Editing a helical minibinder against the chaperone FliS

The site on the target, the flagellar secretion chaperone FliS from Cellvibrionales, posed a problem of mixed chemistry. Its helices carried nonpolar side chains among acidic and basic ones, so a binder had to cover greasy surface while accommodating charges of both signs. All structures and outcomes below came from computation, and none from measurement.

Target sequence: MKRRGAAGAYKKISEESLVETADSHELVSLLFRELFNSLSTAEDNFKTGDLVSMRNRITKASRILTGLQGGLDFEHGGEIAGNLAELYGYCIRRLLDSNSKGNVDGVIETKRLMLPIAEAWNTIKK

Starting binder sequence: MTEKEILDEKAEKLKKEKEEEADELMELFKSDKKDKDRLDRVIKRLLKLIKAYEKVEYKKKKLEEEEEKKQ

This is the structural model for those sequences.
Amino acid sequence: MKRRGAAGAYKKISEESLVETADSHELVSLLFRELFNSLSTAEDNFKTGDLVSMRNRITKASRILTGLQGGLDFEHGGEIAGNLAELYGYCIRRLLDSNSKGNVDGVIETKRLMLPIAEAWNTIKK
Amino acid sequence: MTEKEILDEKAEKLKKEKEEEADELMELFKSDKKDKDRLDRVIKRLLKLIKAYEKVEYKKKKLEEEEEKKQ
């Protein structure tokens, strides 16, 4: 008479509740926060001449944008989800260009484009 | 004036126009009303500029490749 079924049932219910109520919105919000932290740190690294750290932060920012792009809801997000995916794709290309050239131009543009989107996410989505 | 120089000037103009539209996005952040509709319109205009910019950059790349083959 072993009880893994009962323990599994409680674990499943808890995980489903967490995913449905908070994790999706909170995860996306954390990704936006991590994105801006990485972009701002890359700018600081550029100003101090630490291009190795700058490129590491650019790479992290690119991966975060890829994750944000993958999280878009094309089925229920309508035309704006597709437009955001294209914009995130552009930002990724700009970051890779900055990484290749060792400059901060793509970082600055990505921050400028993404800030109002992140704020709209935090303000409107509930 | 070479074709490459003309394309470089066009790319710089489009870059400035993208920056101006990005400033419009920031003004949307300061507005309290109808952010989704205005955000969508600004993003659509920005994407049109981005597509034009990348098209010019692609043409520059093809021109450079053709010149290298002739060398």
């Amino acid at each position: 008479m072993k009880r893994r079924g009962a323990a599994g049932a409680y674990k499943k219910i808890s995980e489903e509740s967490l995913v449905e109520t908070a994790d999706s919105h909170e995860l996306v919000s954390l990704l936006f926060r991590e994105l801006f932290n990485s972009l701002s740190t890359a700018e600081d690294n550029f100003k101090t001449g630490d291009l190795v750290s700058m490129r590491n932060r650019i790479t992290k920012a690119s991966r975060i944008l890829t994750g944000l792009q993958g999280g878009l809801d094309f089925e229920h997000g309508g035309e704006i989800a597709g437009n955001l995916a294209e914009l995130y794709g552009y930002c990724i290309r700009r970051l890779l260009d900055s990484n290749s050239k060792g400059n901060v131009d793509g970082v600055i543009e990505t921050k400028r484009l993404m800030l109002p989107i992140a704020e709209a996410w935090n303000t409107i989505k509930k | 004036m070479t074709e490459k120089e003309i394309l470089d000037e066009k790319a710089e103009k489009l870059k400035k126009e993208k920056e101006e539209e990005a400033d419009e996005l920031m003004e949307l952040f300061k507005s309290d009303k109808k952010d989704k509709d205005r955000l969508d319109r600004v993003i659509k205009r920005l994407l049109k500029l981005i597509k034009a910019y990348e098209k010019v950059e692609y043409k520059k790349k093809k021109l450079e490749e053709e010149e290298e083959k002739k060398q």

The starting design, a 71-residue minibinder, had no reliable predicted placement on the target. Each trial edited the best binder so far, called the baseline, and was compared with it.

Trial 1. D23P/F29R replaced an acid and an aromatic residue in the binder's first helix, neither with established contacts. With these edits, the binder was predicted to hold the target less firmly, and they were dropped. The variant had no dependable pose either. Proline can disrupt a helix and arginine put a charge where a nonpolar ring had been, but their effects could not be separated.

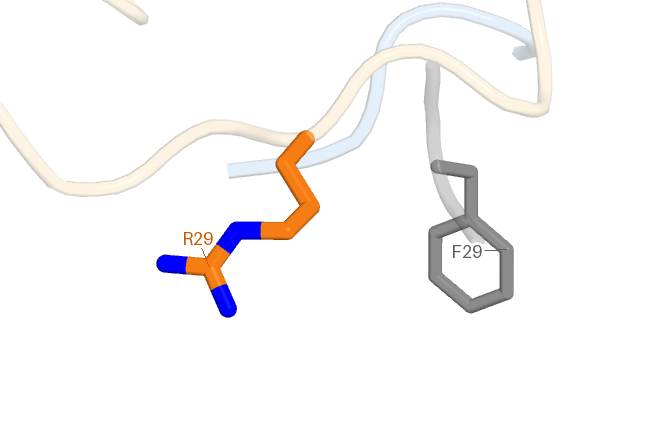
F29R with the old binder laid onto the new pose, the old side chain gray and the new one orange; target residues, blue in close-ups, are too distant to be drawn here. Throughout, dashed lines are the polar contacts of just the one model drawn; the text goes by what most predictions agree on, which may be fewer bonds.

Trial 2. K18I exchanged a first-helix lysine, with no known target partner, for a branched hydrocarbon. The variant was predicted to bind worse and was discarded. Its placement remained uncertain, so no contact could explain the loss.

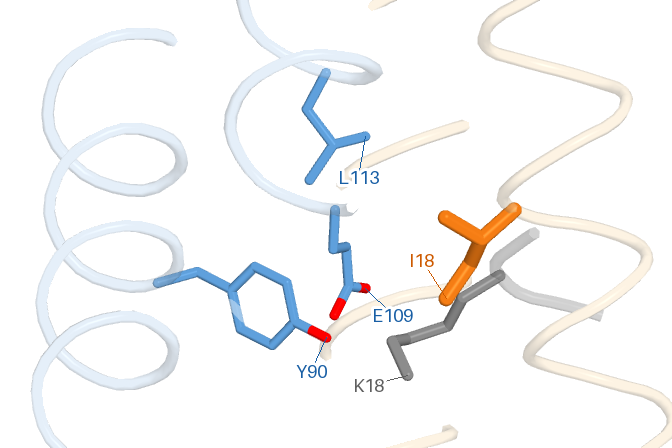
K18I, with target residues Y90, E109 and L113.

Trial 3. K18I/I50F paired the same edit with an aromatic ring in the binder's second helix; neither original residue had an assignable contact. In the models, this variant bound less favorably than the baseline and was not kept. No clear binding mode emerged. The ring did not rescue K18I, although its own effect remained unknown.

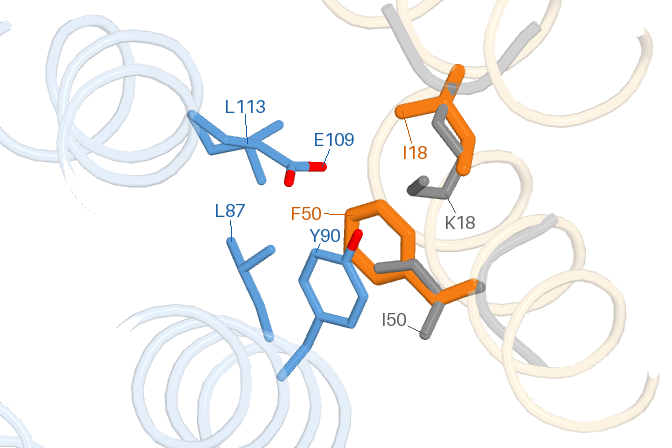
K18I/I50F, with target residues L87, Y90, E109 and L113.

Trial 4. L25M/L47F changed a leucine in each helix, both without defined partners, to flexible methionine and bulkier phenylalanine. The predicted interface was less stable, and both leucines stayed. The variant lacked a trustworthy pose, leaving open which change in shape mattered.

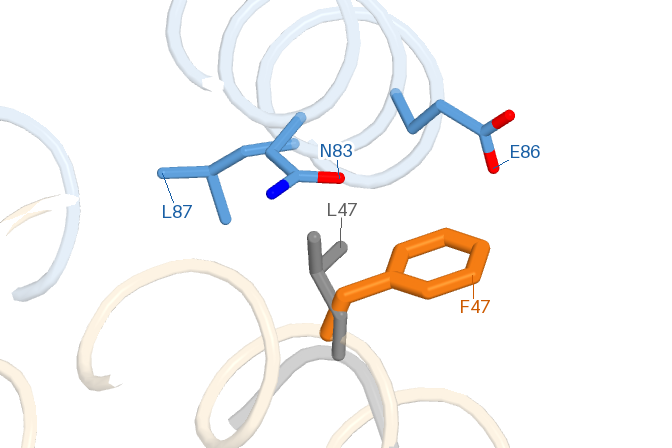
L47F, with target residues N83, E86 and L87.

Trial 5. K15M/D35W replaced charged residues in the first helix and the connecting loop with hydrophobic ones. Neither had a known contact. By prediction, the mutant looked like a step backward, and it was set aside. The added nonpolar surface did not settle the binder on the target, and no contacts were available to say why.

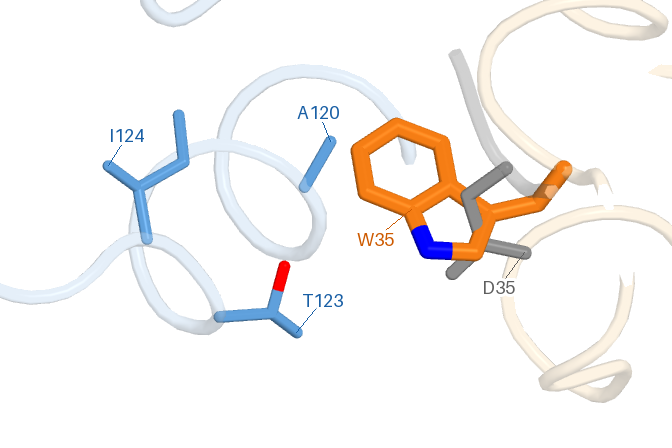
D35W, with target residues A120, T123 and I124.

Trial 6. M26E put an acid in place of a first-helix methionine whose partners were undetermined. With M26E, the binder was predicted to hold the target about as firmly, so the baseline stood. E26 formed a salt bridge with target R112. That pairing brought no net gain, perhaps because it only offset the loss of methionine's nonpolar surface.

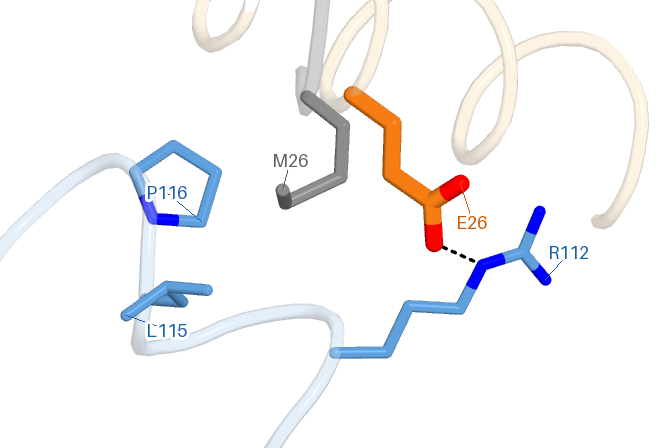
M26E, with target residues R112, L115 and P116.

Trial 7. K18V/K51S shortened a lysine in each helix and removed both charges; neither lysine had a resolved contact. The variant was expected to bind worse and was rejected. Its position on the target was again uncertain. Every variant with a branched hydrocarbon at binder position 18 had lost ground, suggesting that lysine suited it better, though only K18I had been tested alone.

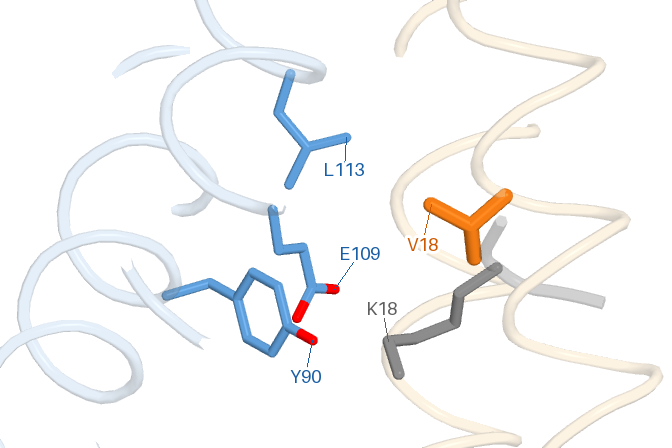
K18V, with target residues Y90, E109 and L113.

Trial 8. K44Y/E54Q neutralized a base and an acid in the second helix, neither with an identified partner. The modelled variant bound less favorably than the baseline, and the starting sequence was retained. Without a credible pose, the loss could not be traced to either edit.

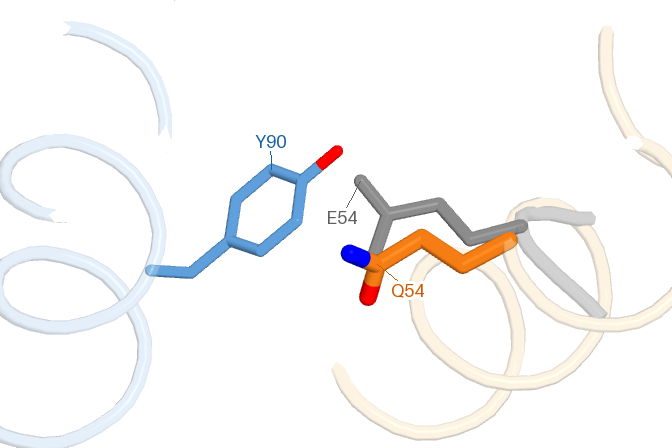
E54Q, with the old binder laid onto the new pose and target residue Y90 drawn.

Trial 9. D40N/I43L turned an acid into its amide and isoleucine into its isomer, at second-helix positions with no established contacts. The predicted interface was more stable, and the variant became the baseline. It had a defined pose, in which N40 hydrogen-bonded to target E79 and N83 and lay against E79 and I80, while L43 packed against target N83 and L84. Asparagine plausibly removed repulsion from E79 and supplied a hydrogen-bond donor. Leucine, which branches farther from the backbone, may have suited both the helix and the target surface better. Neither edit was tested alone.

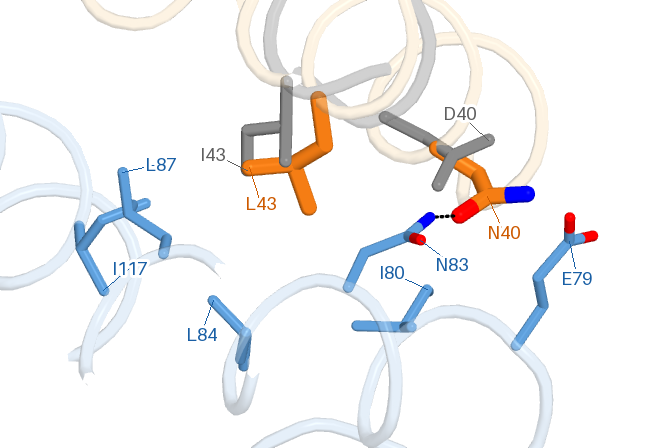
D40N/I43L, with target residues E79, I80, N83, L84, L87 and I117.

Trial 10. F29I replaced a first-helix ring that rested on target A120 with a smaller, branched side chain. The mutant looked like a large improvement in prediction and was carried forward. I29 kept the contact with A120 and also packed against target P116 and E119. A compact hydrocarbon probably let the helices sit closer than the rigid ring had allowed. A preference for such a residue was also consistent with the earlier loss of the variant containing F29R.

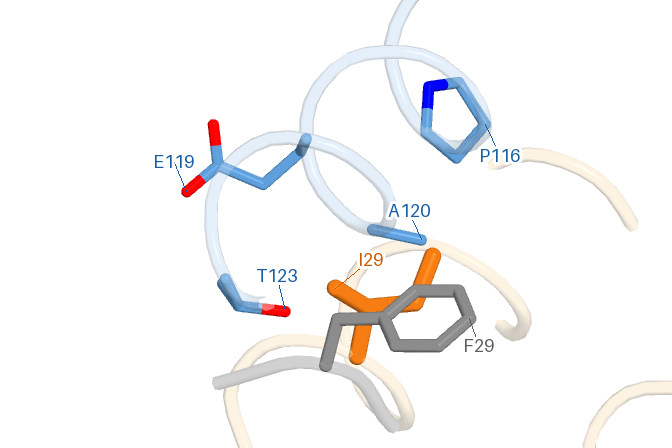
F29I, with target residues P116, E119, A120 and T123.

Trial 11. M26E was tried on the new baseline, where the methionine lay across target L115, P116 and E119. With this edit, the binder was predicted to hold the target less firmly, and M26 was kept. E26 only grazed P116 and did not pair with R112, although binder L39 gained contact with target I80. The edit had been neutral in trial 6, probably because methionine then had no settled packing to lose. Here it gave up that packing and brought an acid near target E119.

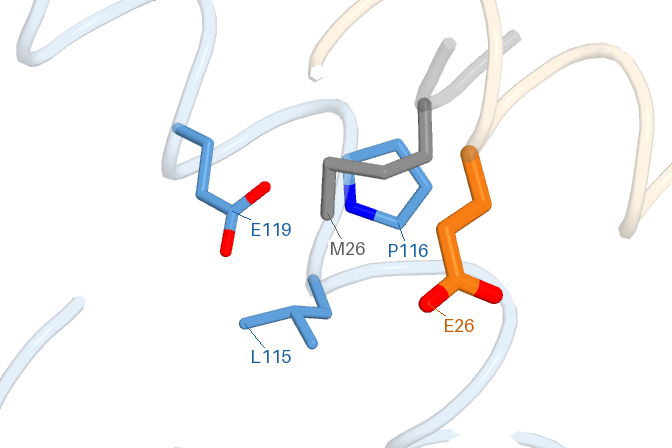
M26E, with target residues L115, P116 and E119.

Trial 12. L47Y placed a phenol ring at a second-helix position where leucine packed against target N83, E86 and L87. The variant was predicted to bind far worse and was discarded. It no longer had a reliable pose. The ring was probably too bulky for the space, a reading that also fitted the loss with L25M/L47F.

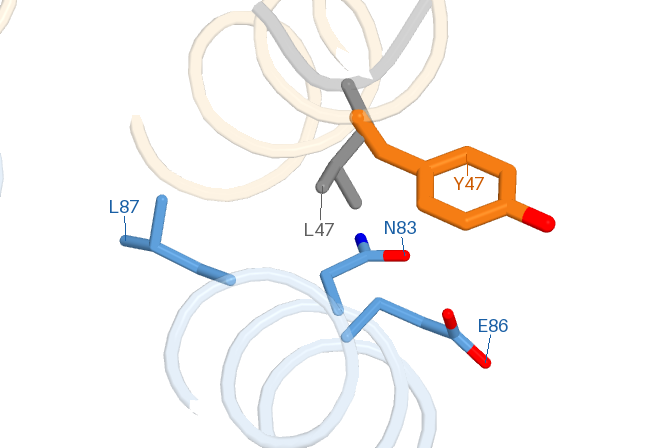
L47Y, with target residues N83, E86 and L87.

Trial 13. E54D shortened a second-helix glutamate that lay against target Y90 and formed a salt bridge with target R93. In the models, the variant bound far less favorably than the baseline, and it was dropped. The binder lost its defined placement despite keeping the charge. Aspartate, shorter by a methylene group, may have been unable to cover the ring and reach the arginine.

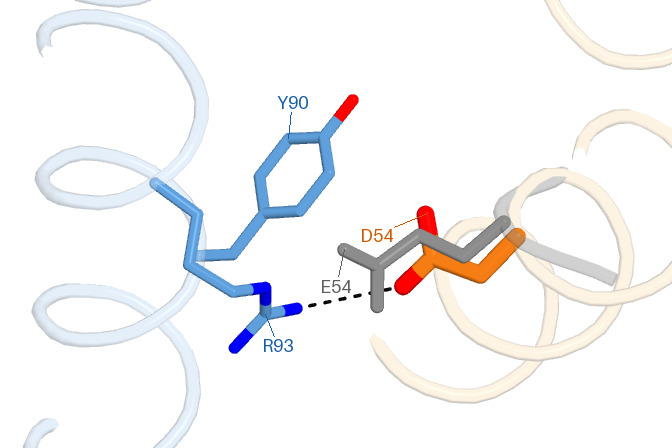
E54D, with target residues Y90 and R93.

Trial 14. E54Q kept the length of the glutamate that touched target Y90 and R93 but removed its charge. The computed interface was much less stable, and E54 remained. The pose again became uncertain, presumably because an amide could not replace the salt bridge. Together with E54D, this suggested that the position needed both reach and negative charge.

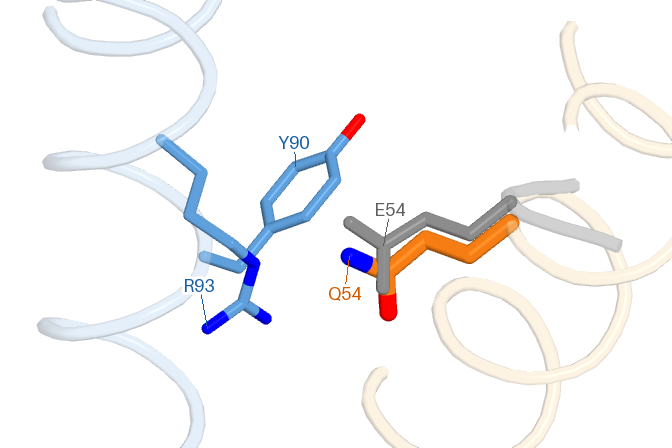
E54Q, with target residues Y90 and R93.

Trial 15. L46K introduced a positive charge where a second-helix leucine sat against target L113. By prediction, the mutant looked like a large step backward, and it was not adopted. No dependable pose survived. Lysine likely broke a leucine-to-leucine contact and would have had to shed water beside a nonpolar surface.

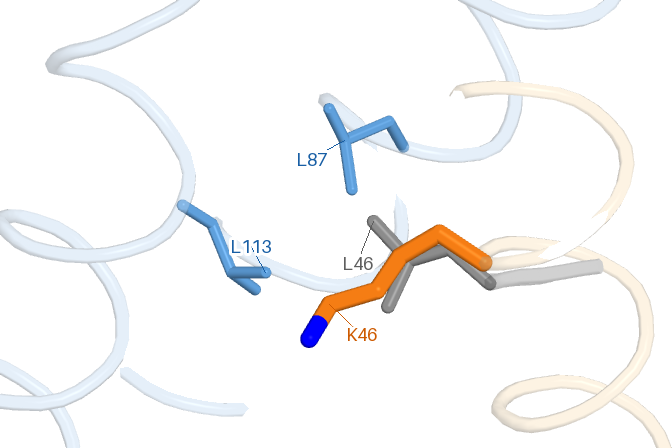
L46K, with target residues L87 and L113.

Trial 16. K51R exchanged one base for another in the second helix, where lysine only brushed target E86. With K51R, the binder was predicted to hold the target more firmly, and the edit entered the baseline. R51 formed a salt bridge with E86. Arginine's longer reach and broad guanidinium group probably engaged the carboxylate more readily. A benefit from positive charge here also agreed with the loss seen for K18V/K51S.

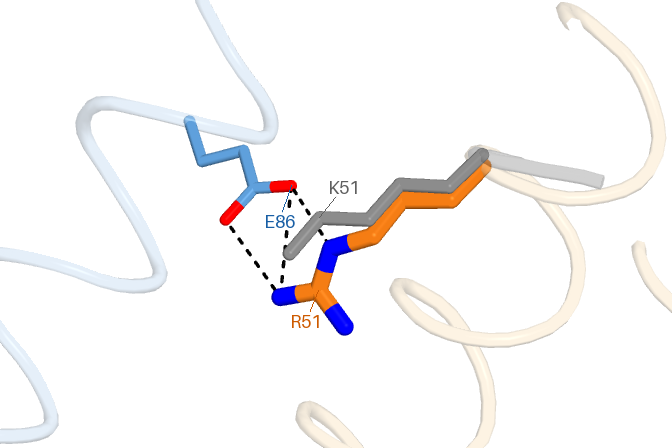
K51R, with target residue E86.

Trial 17. K36L/L49P changed a lysine at the start of the second helix, in marginal contact with target I80, and a leucine farther along that had no persistent target contact. The variant was predicted to bind better and became the baseline. L36 packed against target I124, while P49 made no lasting contact. Elsewhere, binder K18 gained a hydrogen bond to target Y90, binder K34 met target T123, and binder L39 met target I80. The new nonpolar contact was a plausible source of the gain, but proline could also have bent the helix and shifted the fit. The edits were not separated, so neither could be credited.

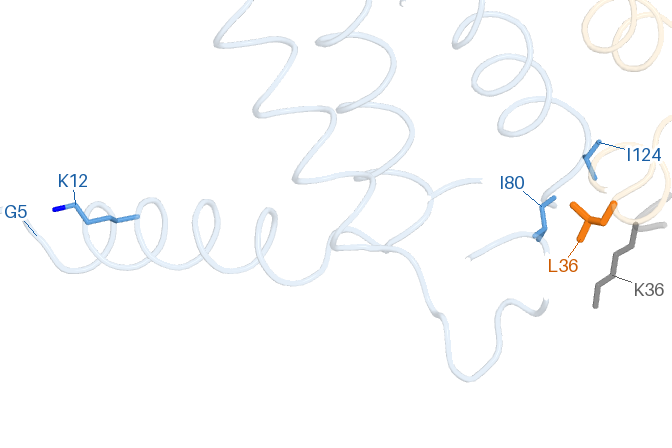
K36L/L49P, with target residues G5, K12, I80 and I124.

The best design overall carried F29I/K36L/D40N/I43L/L49P/K51R. It had a confidently modelled interface and was predicted to bind far better than the starting design.

Final binder sequence: MTEKEILDEKAEKLKKEKEEEADELMELIKSDKKDLDRLNRVLKRLLKPIRAYEKVEYKKKKLEEEEEKKQ

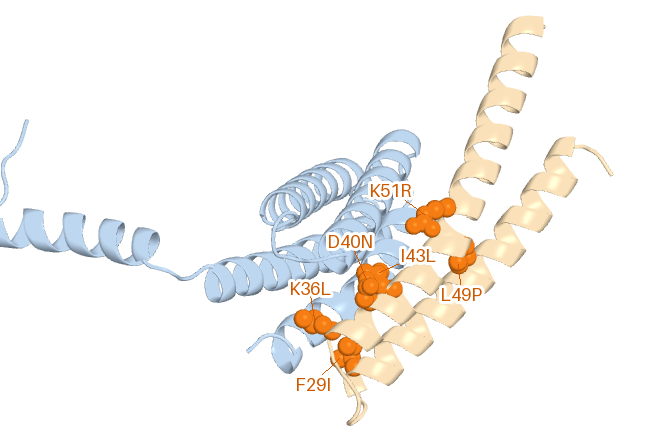
The whole final complex, with the target pale blue, the binder pale orange and side chains that differ from the start as orange spheres.

The predictions favored a binder with closely fitted, nonaromatic hydrophobic side chains at the heart of the interface. On the first helix, these were M26 and I29 around target P116 and E119. On the second, they were L46 against target L113 and L47 against target L87. Binder L43 against target L84 and L36 against target I124 fitted the same pattern, although each arrived alongside another edit.

Among polar residues, the predictions favored a full-length acid at binder position 54 for target R93, arginine at 51 for target E86 and, less certainly, a neutral amide at 40 for target E79 and N83. Lysine appeared preferable at binder position 18, where it finally paired with target Y90 and E109. The final model also showed salt bridges from binder E19 and D23 to target R112 and from binder K44 to target E79, none tested in isolation.

The predictions argued against aromatic bulk at binder positions 29 and 47, charge in place of the packed M26 or L46, and any shortening or neutralizing of E54.